# Side-chain substitutions in a nanobody directed at a MarR family regulator

The target was a MarR family transcriptional regulator from Spirochaetia, possibly a single domain of the protein.

Target sequence: MYTSLARYLAILHRHNQRYLNQVLKPYSLTSGEVGFLMSLYQAEGQTQEELSTALVIDKAATARALKVLIDKGFVTRTQDERDKRCNRIHLTEHAKALEAELTNRVRRWNQNLTERLGKELYEQICAHLASIQKELS

Starting nanobody: QVQLQESGGGLVQAGGSLRLSCAASGNTSSLNTMGWYRQAPGKEREFVAAITREEVPSYADSVKGRFTISRDNAKNTVYLQMNSLKPEDTAVYYCASTAKEYWGQGTQVTVSS

Backbone model:
């Protein structure tokens, strides 16, 4: 019987989503929203299209998540002066003040996996997955 | 359309406490996250604290542990409890929406040494 990596990835992703929903509940955030914040903490001022592409999430789902983040006061959206179809997304001071706390909670998942797998194997797995992801981009 | 009215400022000795209030009126259904900003003479306006409608707070590093932001959603009012005040906390304190779309007129806080 062949091992299905796709099945394990789907199952582990759902466990990660459940974990994130639980630990982010005190912040009124869900797994569907926090990925956009993590991307913006890396590079603020991305367009809506750049976020959609970077996260491999369709434009409609991206717009819905950003609307929720705007409503909750984590980001603002400004129309690009040179291209009015282009909306740039900025972090609020509220979001910036919470960066360390949110980042630590998101990273805890990876720390738990490192404890289960050992650091060396964890890093080898990540390196192979990153190589594949780069080729599929 | 939305009016923000601050109150509770004043003169206080170092180490003392003050509680600021920000009452929102008008079309408040459009408001979610509200915050406090301050501006000392000759300085730029800086972020102090914010709180979401779900009561998730955040603070600038300079005030963590000393200030507490809270809100009463039924009264459309946001509060800033300021403890262990220092002379460097002297400023005009403004209530604002997070998008900085609406601002109050400000309330003076003066902390004497």
């Amino acid at each position: 019987m062949y091992t299905s990596l796709a099945r394990y990835l789907a199952i582990l992703h759902r466990h990660n989503q459940r974990y994130l929903n639980q630990v982010l509940k005190p912040y009124s955030l869900t797994s569907g929203e926090v990925g956009f914040l993590m991307s913006l903490y890396q590079a603020e001022g991305q367009t809506q299209e750049e976020l959609s592409t970077a996260l491999v999430i369709d434009k409609a789902a991206t717009a819905r998540a950003l609307k929720v983040l705007i409503d909750k006061g984590f980001v603002t959206r400004t129309q690009d002066e040179r291209d009015k179809r282009c909306n740039r997304i900025h972090l609020t001071e509220h979001a910036k003040a919470l960066e360390a706390e949110l980042t630590n909670r998101v990273r805890r998942w990876n720390q738990n996996l490192t404890e289960r797998l050992g650091k060396e194997l964890y890093e080898q797995i990540c390196a192979h997955l990153a190589s594949i992801q780069k080729e599929l981009s | 359309q939305v009016q923000l009215q601050e109150s509770g400022g004043g003169l206080v000795q170092a180490g003392g406490s003050l509680r600021l209030s920000c009452a929102a009126s008008g079309n408040t259904s459009s408001l979610n996250t509200m915050g406090w900003y301050r501006q000392a003479p000759g300085k730029e306006r800086e972020f102090v604290a914010a709180i979401t409608r779900e009561e998730v707070p955040s603070y600038a590093d300079s005030v963590k542990g000393r200030f507490t932001i809270s809100r009463d959603n039924a009264k459309n009012t946001v509060y800033l409890q300021m403890n262990s005040l220092k002379p460097e906390d002297t400023a005009v304190y403004y209530c604002a929406s997070t998008a900085k779309e609406y601002w109050g007129q400000g309330t003076q806080v003066t902390v004497s040494s």

The target site combined helical residues (Pro26, Tyr27, Asp71, Lys72, Glu93, His94, Ala97, Leu98), loop residues (Ser28, Gly73, Phe74, Thr92) and Thr76 on a strand. Numbering runs sequentially along each chain and follows no antibody scheme. The structures and binding effects described here, however plausible, were computed rather than measured. Each round modified the best design so far, called the reference, and all substitutions were in the nanobody.

1. Ser58 was changed to Asp and Tyr59 to Phe, both in CDR2. Ser58 had hydrogen-bonded to target His94 and rested against it and Leu98, while Tyr59 grazed target Ala97. The change seemed to hurt predicted binding severely. No reliable pose emerged, and the damage could not be assigned to either substitution alone.

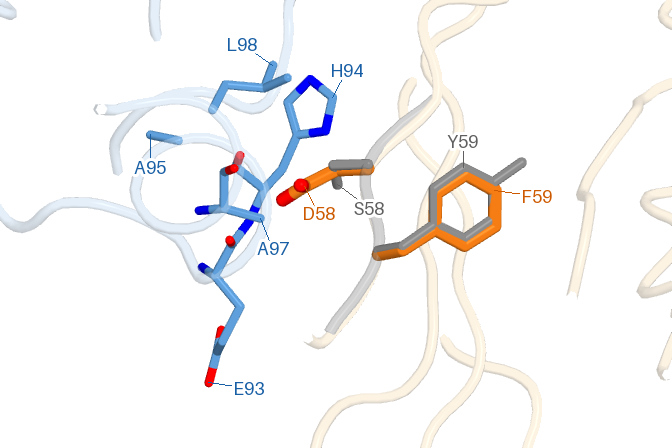
Ser58 to Asp and Tyr59 to Phe, overlaid on the earlier pose, with old side chains gray, new ones orange and target residues, including His94, Ala97 and Leu98, blue. Dashes in these pictures mark polar contacts in a single prediction; the text counts only contacts that most of the models share.

2. The binder was changed by Ala50 to Gln, at a CDR2 position that lay against target His94. What followed was a large predicted impairment. The variant could not be placed with confidence, perhaps because glutamine overfilled a space suited to a methyl group.

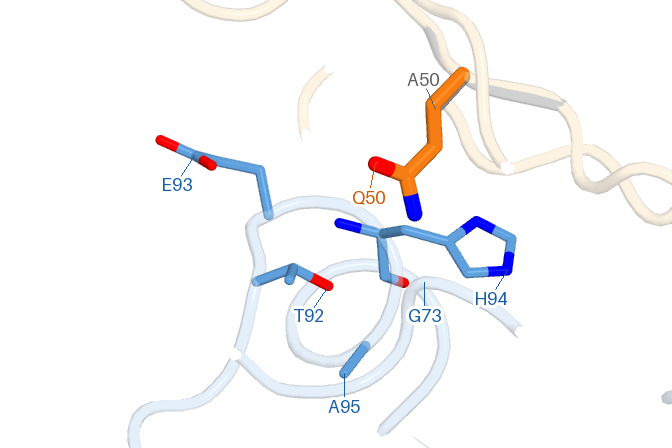
Ala50 to Gln, overlaid on the earlier pose near target Thr92, Glu93 and His94.

3. Glu55 to Gly replaced a CDR2 residue with no lasting target contact. The outcome was a loss of predicted binding. Glycine made no steady contact either, and neighbouring Glu54 lost its contact with target Ser28, possibly because the loop became more flexible.

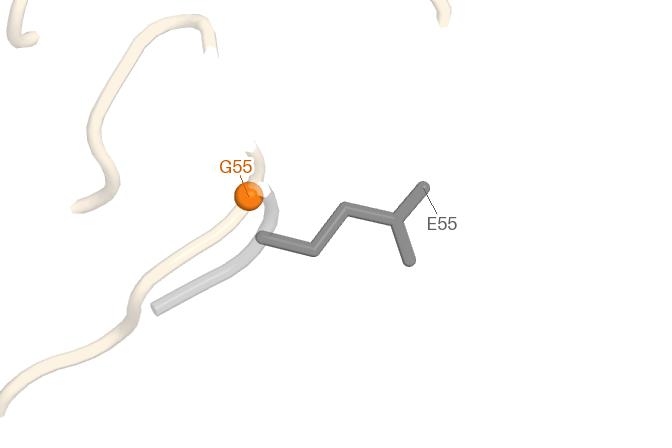
Glu55 to Gly, with no target residue close enough to draw.

4. Ala50 to Pro was paired with Tyr59 to Trp; the alanine had met target His94, and the tyrosine had brushed target Ala97. Once both were in the sequence, predicted affinity was much lower, with no dependable pose. Proline's backbone constraint or tryptophan's bulk could have been responsible.

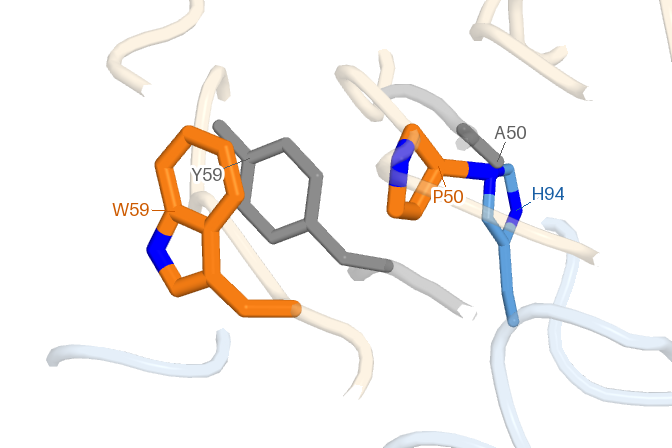
Ala50 to Pro and Tyr59 to Trp, with target His94.

5. Glu54 to Tyr altered the CDR2 residue that leaned on target Ser28. Under this substitution, the modelled interface became weaker. The tyrosine hydrogen-bonded to target Asp71 and lay against Lys72, but these contacts apparently did not make up for the glutamate.

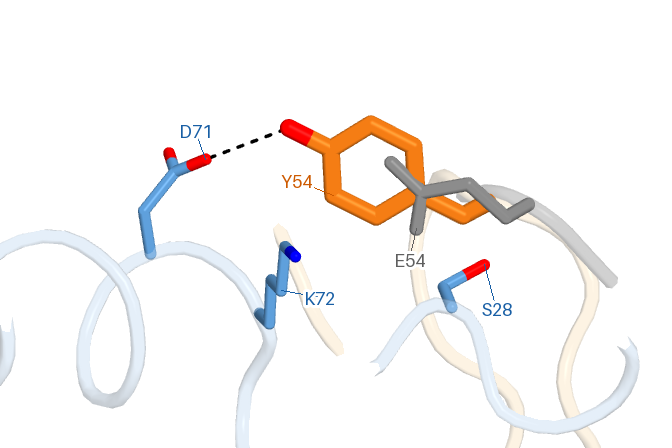
Glu54 to Tyr, with target Ser28, Asp71 and Lys72.

6. Ala50 to Phe put an aromatic ring where a methyl group had touched target His94. This seemed to hurt predicted binding greatly, and no credible complex resulted. As with glutamine, crowding was the likely cause.

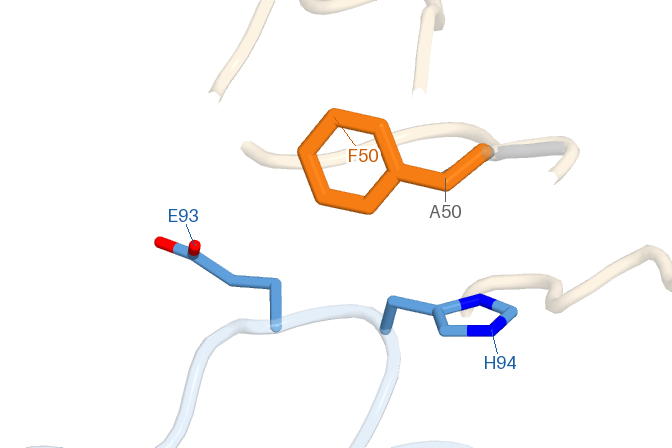
Ala50 to Phe, overlaid on the earlier pose near target Glu93 and His94.

7. The binder was changed by Ser58 to Gly and, in CDR3, Thr98 to Ala. The serine had engaged target His94 and Leu98, and the threonine target Thr92. Impaired binding followed in the prediction. Gly58 only skimmed target His94 and Ala97, as Ala98 did target Gly73 and Thr92. Target His94 lost contact with binder Thr52 but gained contact with Thr33 and a hydrogen bond to the Val56 backbone. Together, the smaller residues probably loosened the fit.

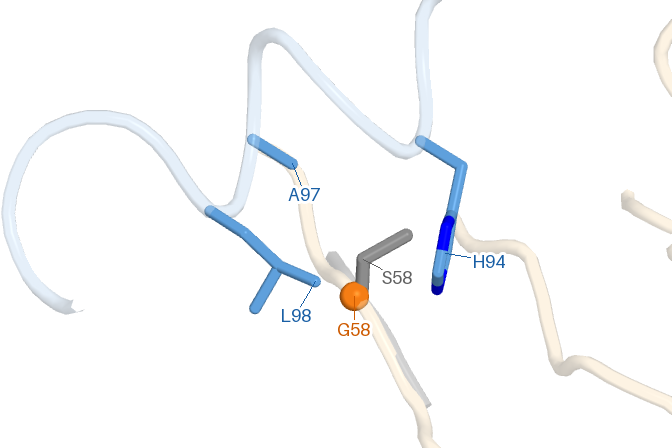
Ser58 to Gly, with target His94, Ala97 and Leu98.

8. Val56 to Ile enlarged the CDR2 side chain resting on target Tyr27. The computed outcome was a loss of binding. Isoleucine still met Tyr27, so the contacts did not explain the decline.

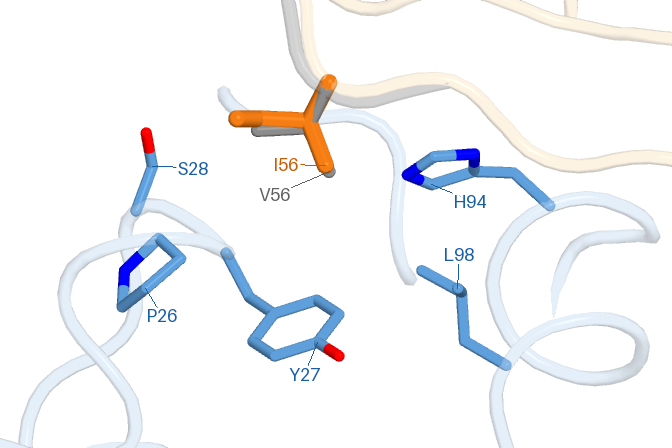
Val56 to Ile, with target Pro26, Tyr27 and Ser28.

9. Ser58 to Tyr replaced the small hydrogen-bonding partner of target His94. With tyrosine in the sequence, expected affinity was far lower. No convincing pose was found, suggesting that the ring could not fit beside target His94 and Leu98.

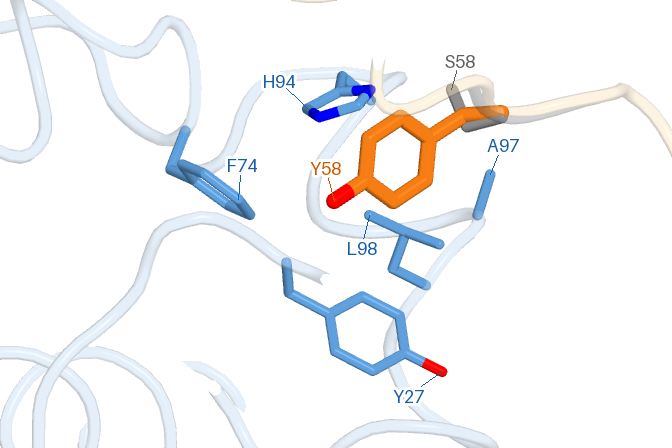
Ser58 to Tyr, overlaid on the earlier pose near target Tyr27, His94 and Leu98.

10. Asn32 to Tyr, in CDR1, accompanied Val56 to Leu. Asn32 had hydrogen-bonded to the backbone of target Asp71 and lain against Asp71 and Lys72; the valine had met target Tyr27. Under these substitutions, the modelled interface became much weaker. The pose was uncertain, and their effects could not be separated.

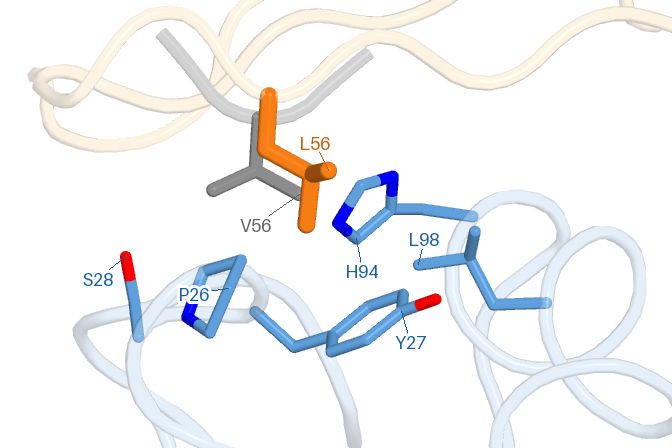
Val56 to Leu, with target Pro26, Tyr27 and Ser28.

11. Thr98 to Val exchanged a hydroxyl for a methyl group on the residue touching target Thr92. The change seemed to help predicted binding, and this variant replaced the starting design as the reference. Valine kept that contact and added target Gly73, suggesting that the patch preferred a nonpolar side chain of similar shape.

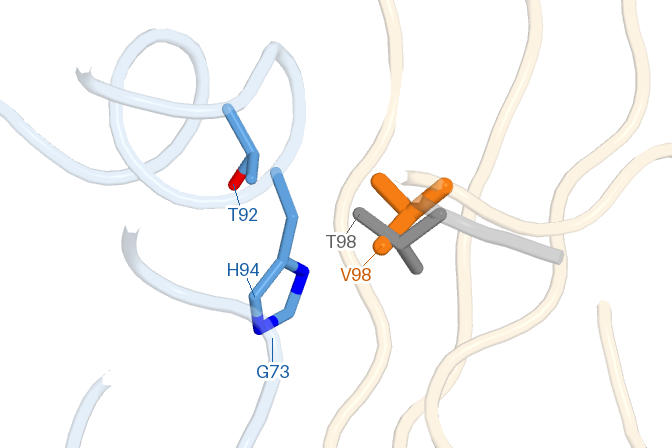
Thr98 to Val, with target Gly73, Thr92 and His94.

12. The binder was changed by Ser29 to Asp in CDR1 and Pro57 to Ala in CDR2. The serine had lacked steady contacts, and the proline had only brushed target His94 and Leu98. Enhanced binding was predicted, and both were carried forward. Contacts at these positions stayed the same, but binder Thr33 now met target His94. The loops may have settled differently, although neither substitution could be credited alone.

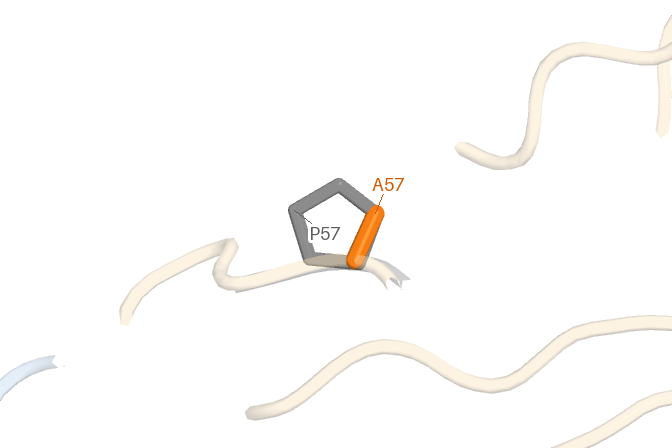
Pro57 to Ala, with no target residue close enough to draw.

13. Thr52 to Met lengthened a CDR2 side chain that lay against target His94. The outcome was a gain in predicted binding, and the variant became the reference. Methionine retained His94 and reached target Lys72 and Phe74. Its flexible, nonpolar chain plausibly suited the aromatic ring and the aliphatic part of the lysine.

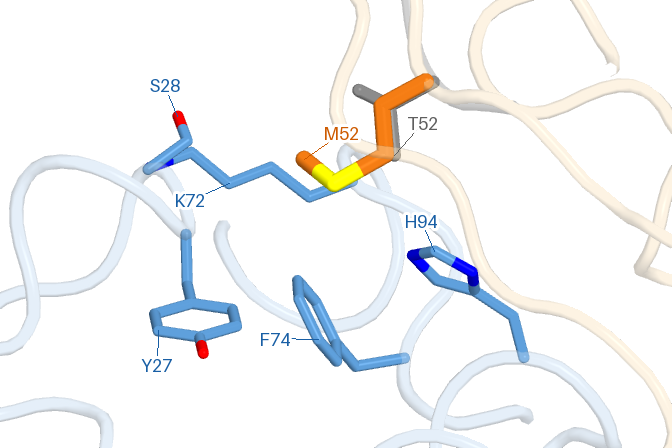
Thr52 to Met, with target Lys72, Phe74 and His94.

14. Ser58 to Ala removed the hydroxyl from the residue hydrogen-bonded to target His94. Once alanine was in place, predicted affinity was much lower. It rested on target Ala97 and Leu98 but lost both the bond and the packing with His94, implying that the hydroxyl mattered beyond small size. The backbone bond gained in round 7 may have cushioned its removal there.

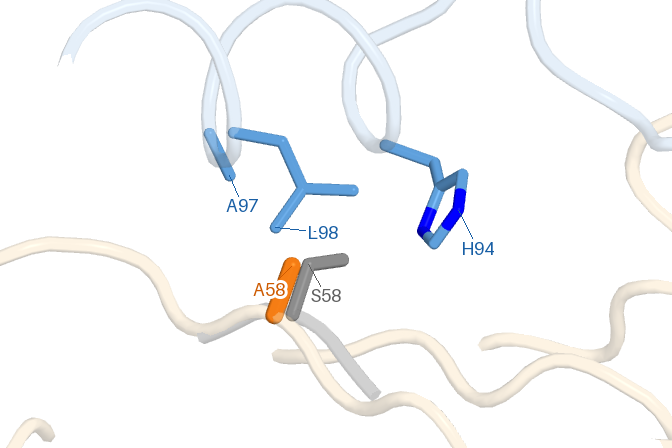
Ser58 to Ala, with target His94, Ala97 and Leu98.

15. Glu54 to Tyr was repeated on the current reference, where the glutamate still touched target Ser28. Under this substitution, the modelled interface became far weaker. Tyrosine now found no steady partner, while binder Met52 picked up target Ser28. The methionine may have taken the space by target Lys72 that tyrosine used in round 5.

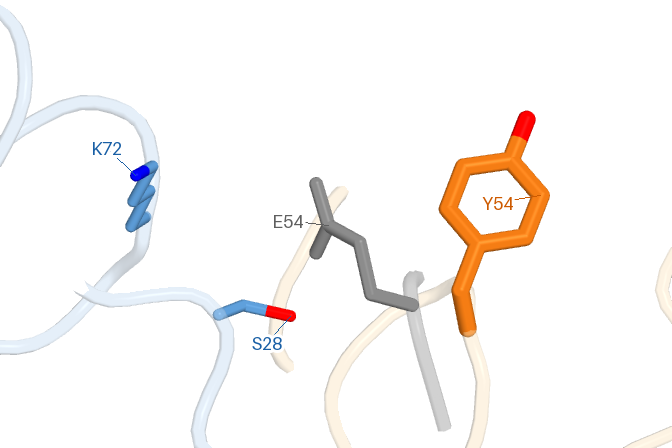
Glu54 to Tyr, with target Ser28 and Lys72.

16. Val98 to Lys placed a long, charged side chain where valine had met target Gly73 and Thr92. The change seemed to hurt predicted binding. Lysine held no lasting contact, consistent with a patch that favoured compact nonpolar packing.

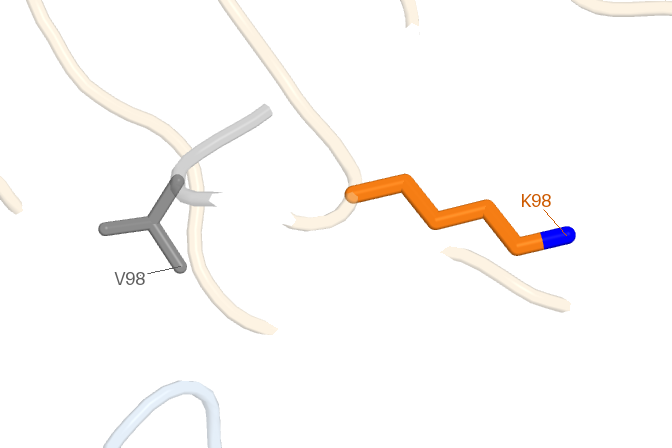
Val98 to Lys, with the old binder overlaid on the new pose and no target residue close enough to draw.

The best design was that of round 13, which carried Ser29 to Asp, Thr52 to Met, Pro57 to Ala and Thr98 to Val. Its interface was confidently modelled, and it was predicted to bind far better than the starting nanobody.

Final sequence: QVQLQESGGGLVQAGGSLRLSCAASGNTDSLNTMGWYRQAPGKEREFVAAIMREEVASYADSVKGRFTISRDNAKNTVYLQMNSLKPEDTAVYYCASVAKEYWGQGTQVTVSS

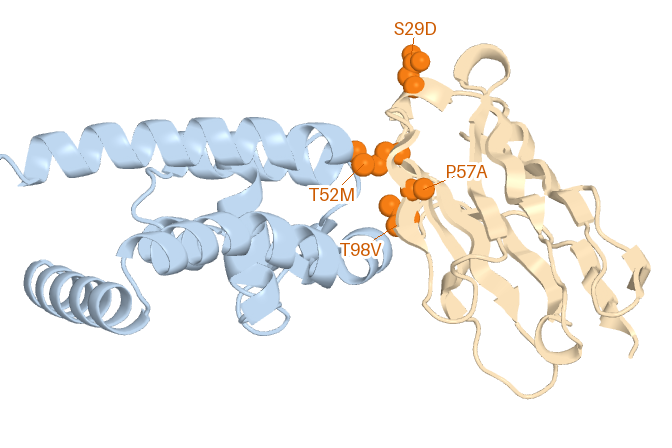
The whole final complex, with the target pale blue, the binder pale orange and side chains that differ from the start as orange spheres.

The predictions favoured a binder that closely surrounded target His94, using Thr33, a small Ala50, a long nonpolar Met52 and a hydrogen-bonding Ser58. They also favoured compact, branched valines at binder position 98, against target Gly73 and Thr92, and at position 56, against target Tyr27. Binder Glu54 was better retained beside target Ser28. Further contacts persisted but were never tested individually: binder Asn32 and Thr33 hydrogen-bonded to the target backbone at Asp71 and Lys72, respectively, while target Glu93 lay against framework Phe47 and formed a salt bridge with binder Lys100. The predictions argued most strongly against enlarging Ala50 or replacing Ser58 in the binder, and also disfavoured tyrosine at 54, glycine at 55, isoleucine at 56 and lysine at 98.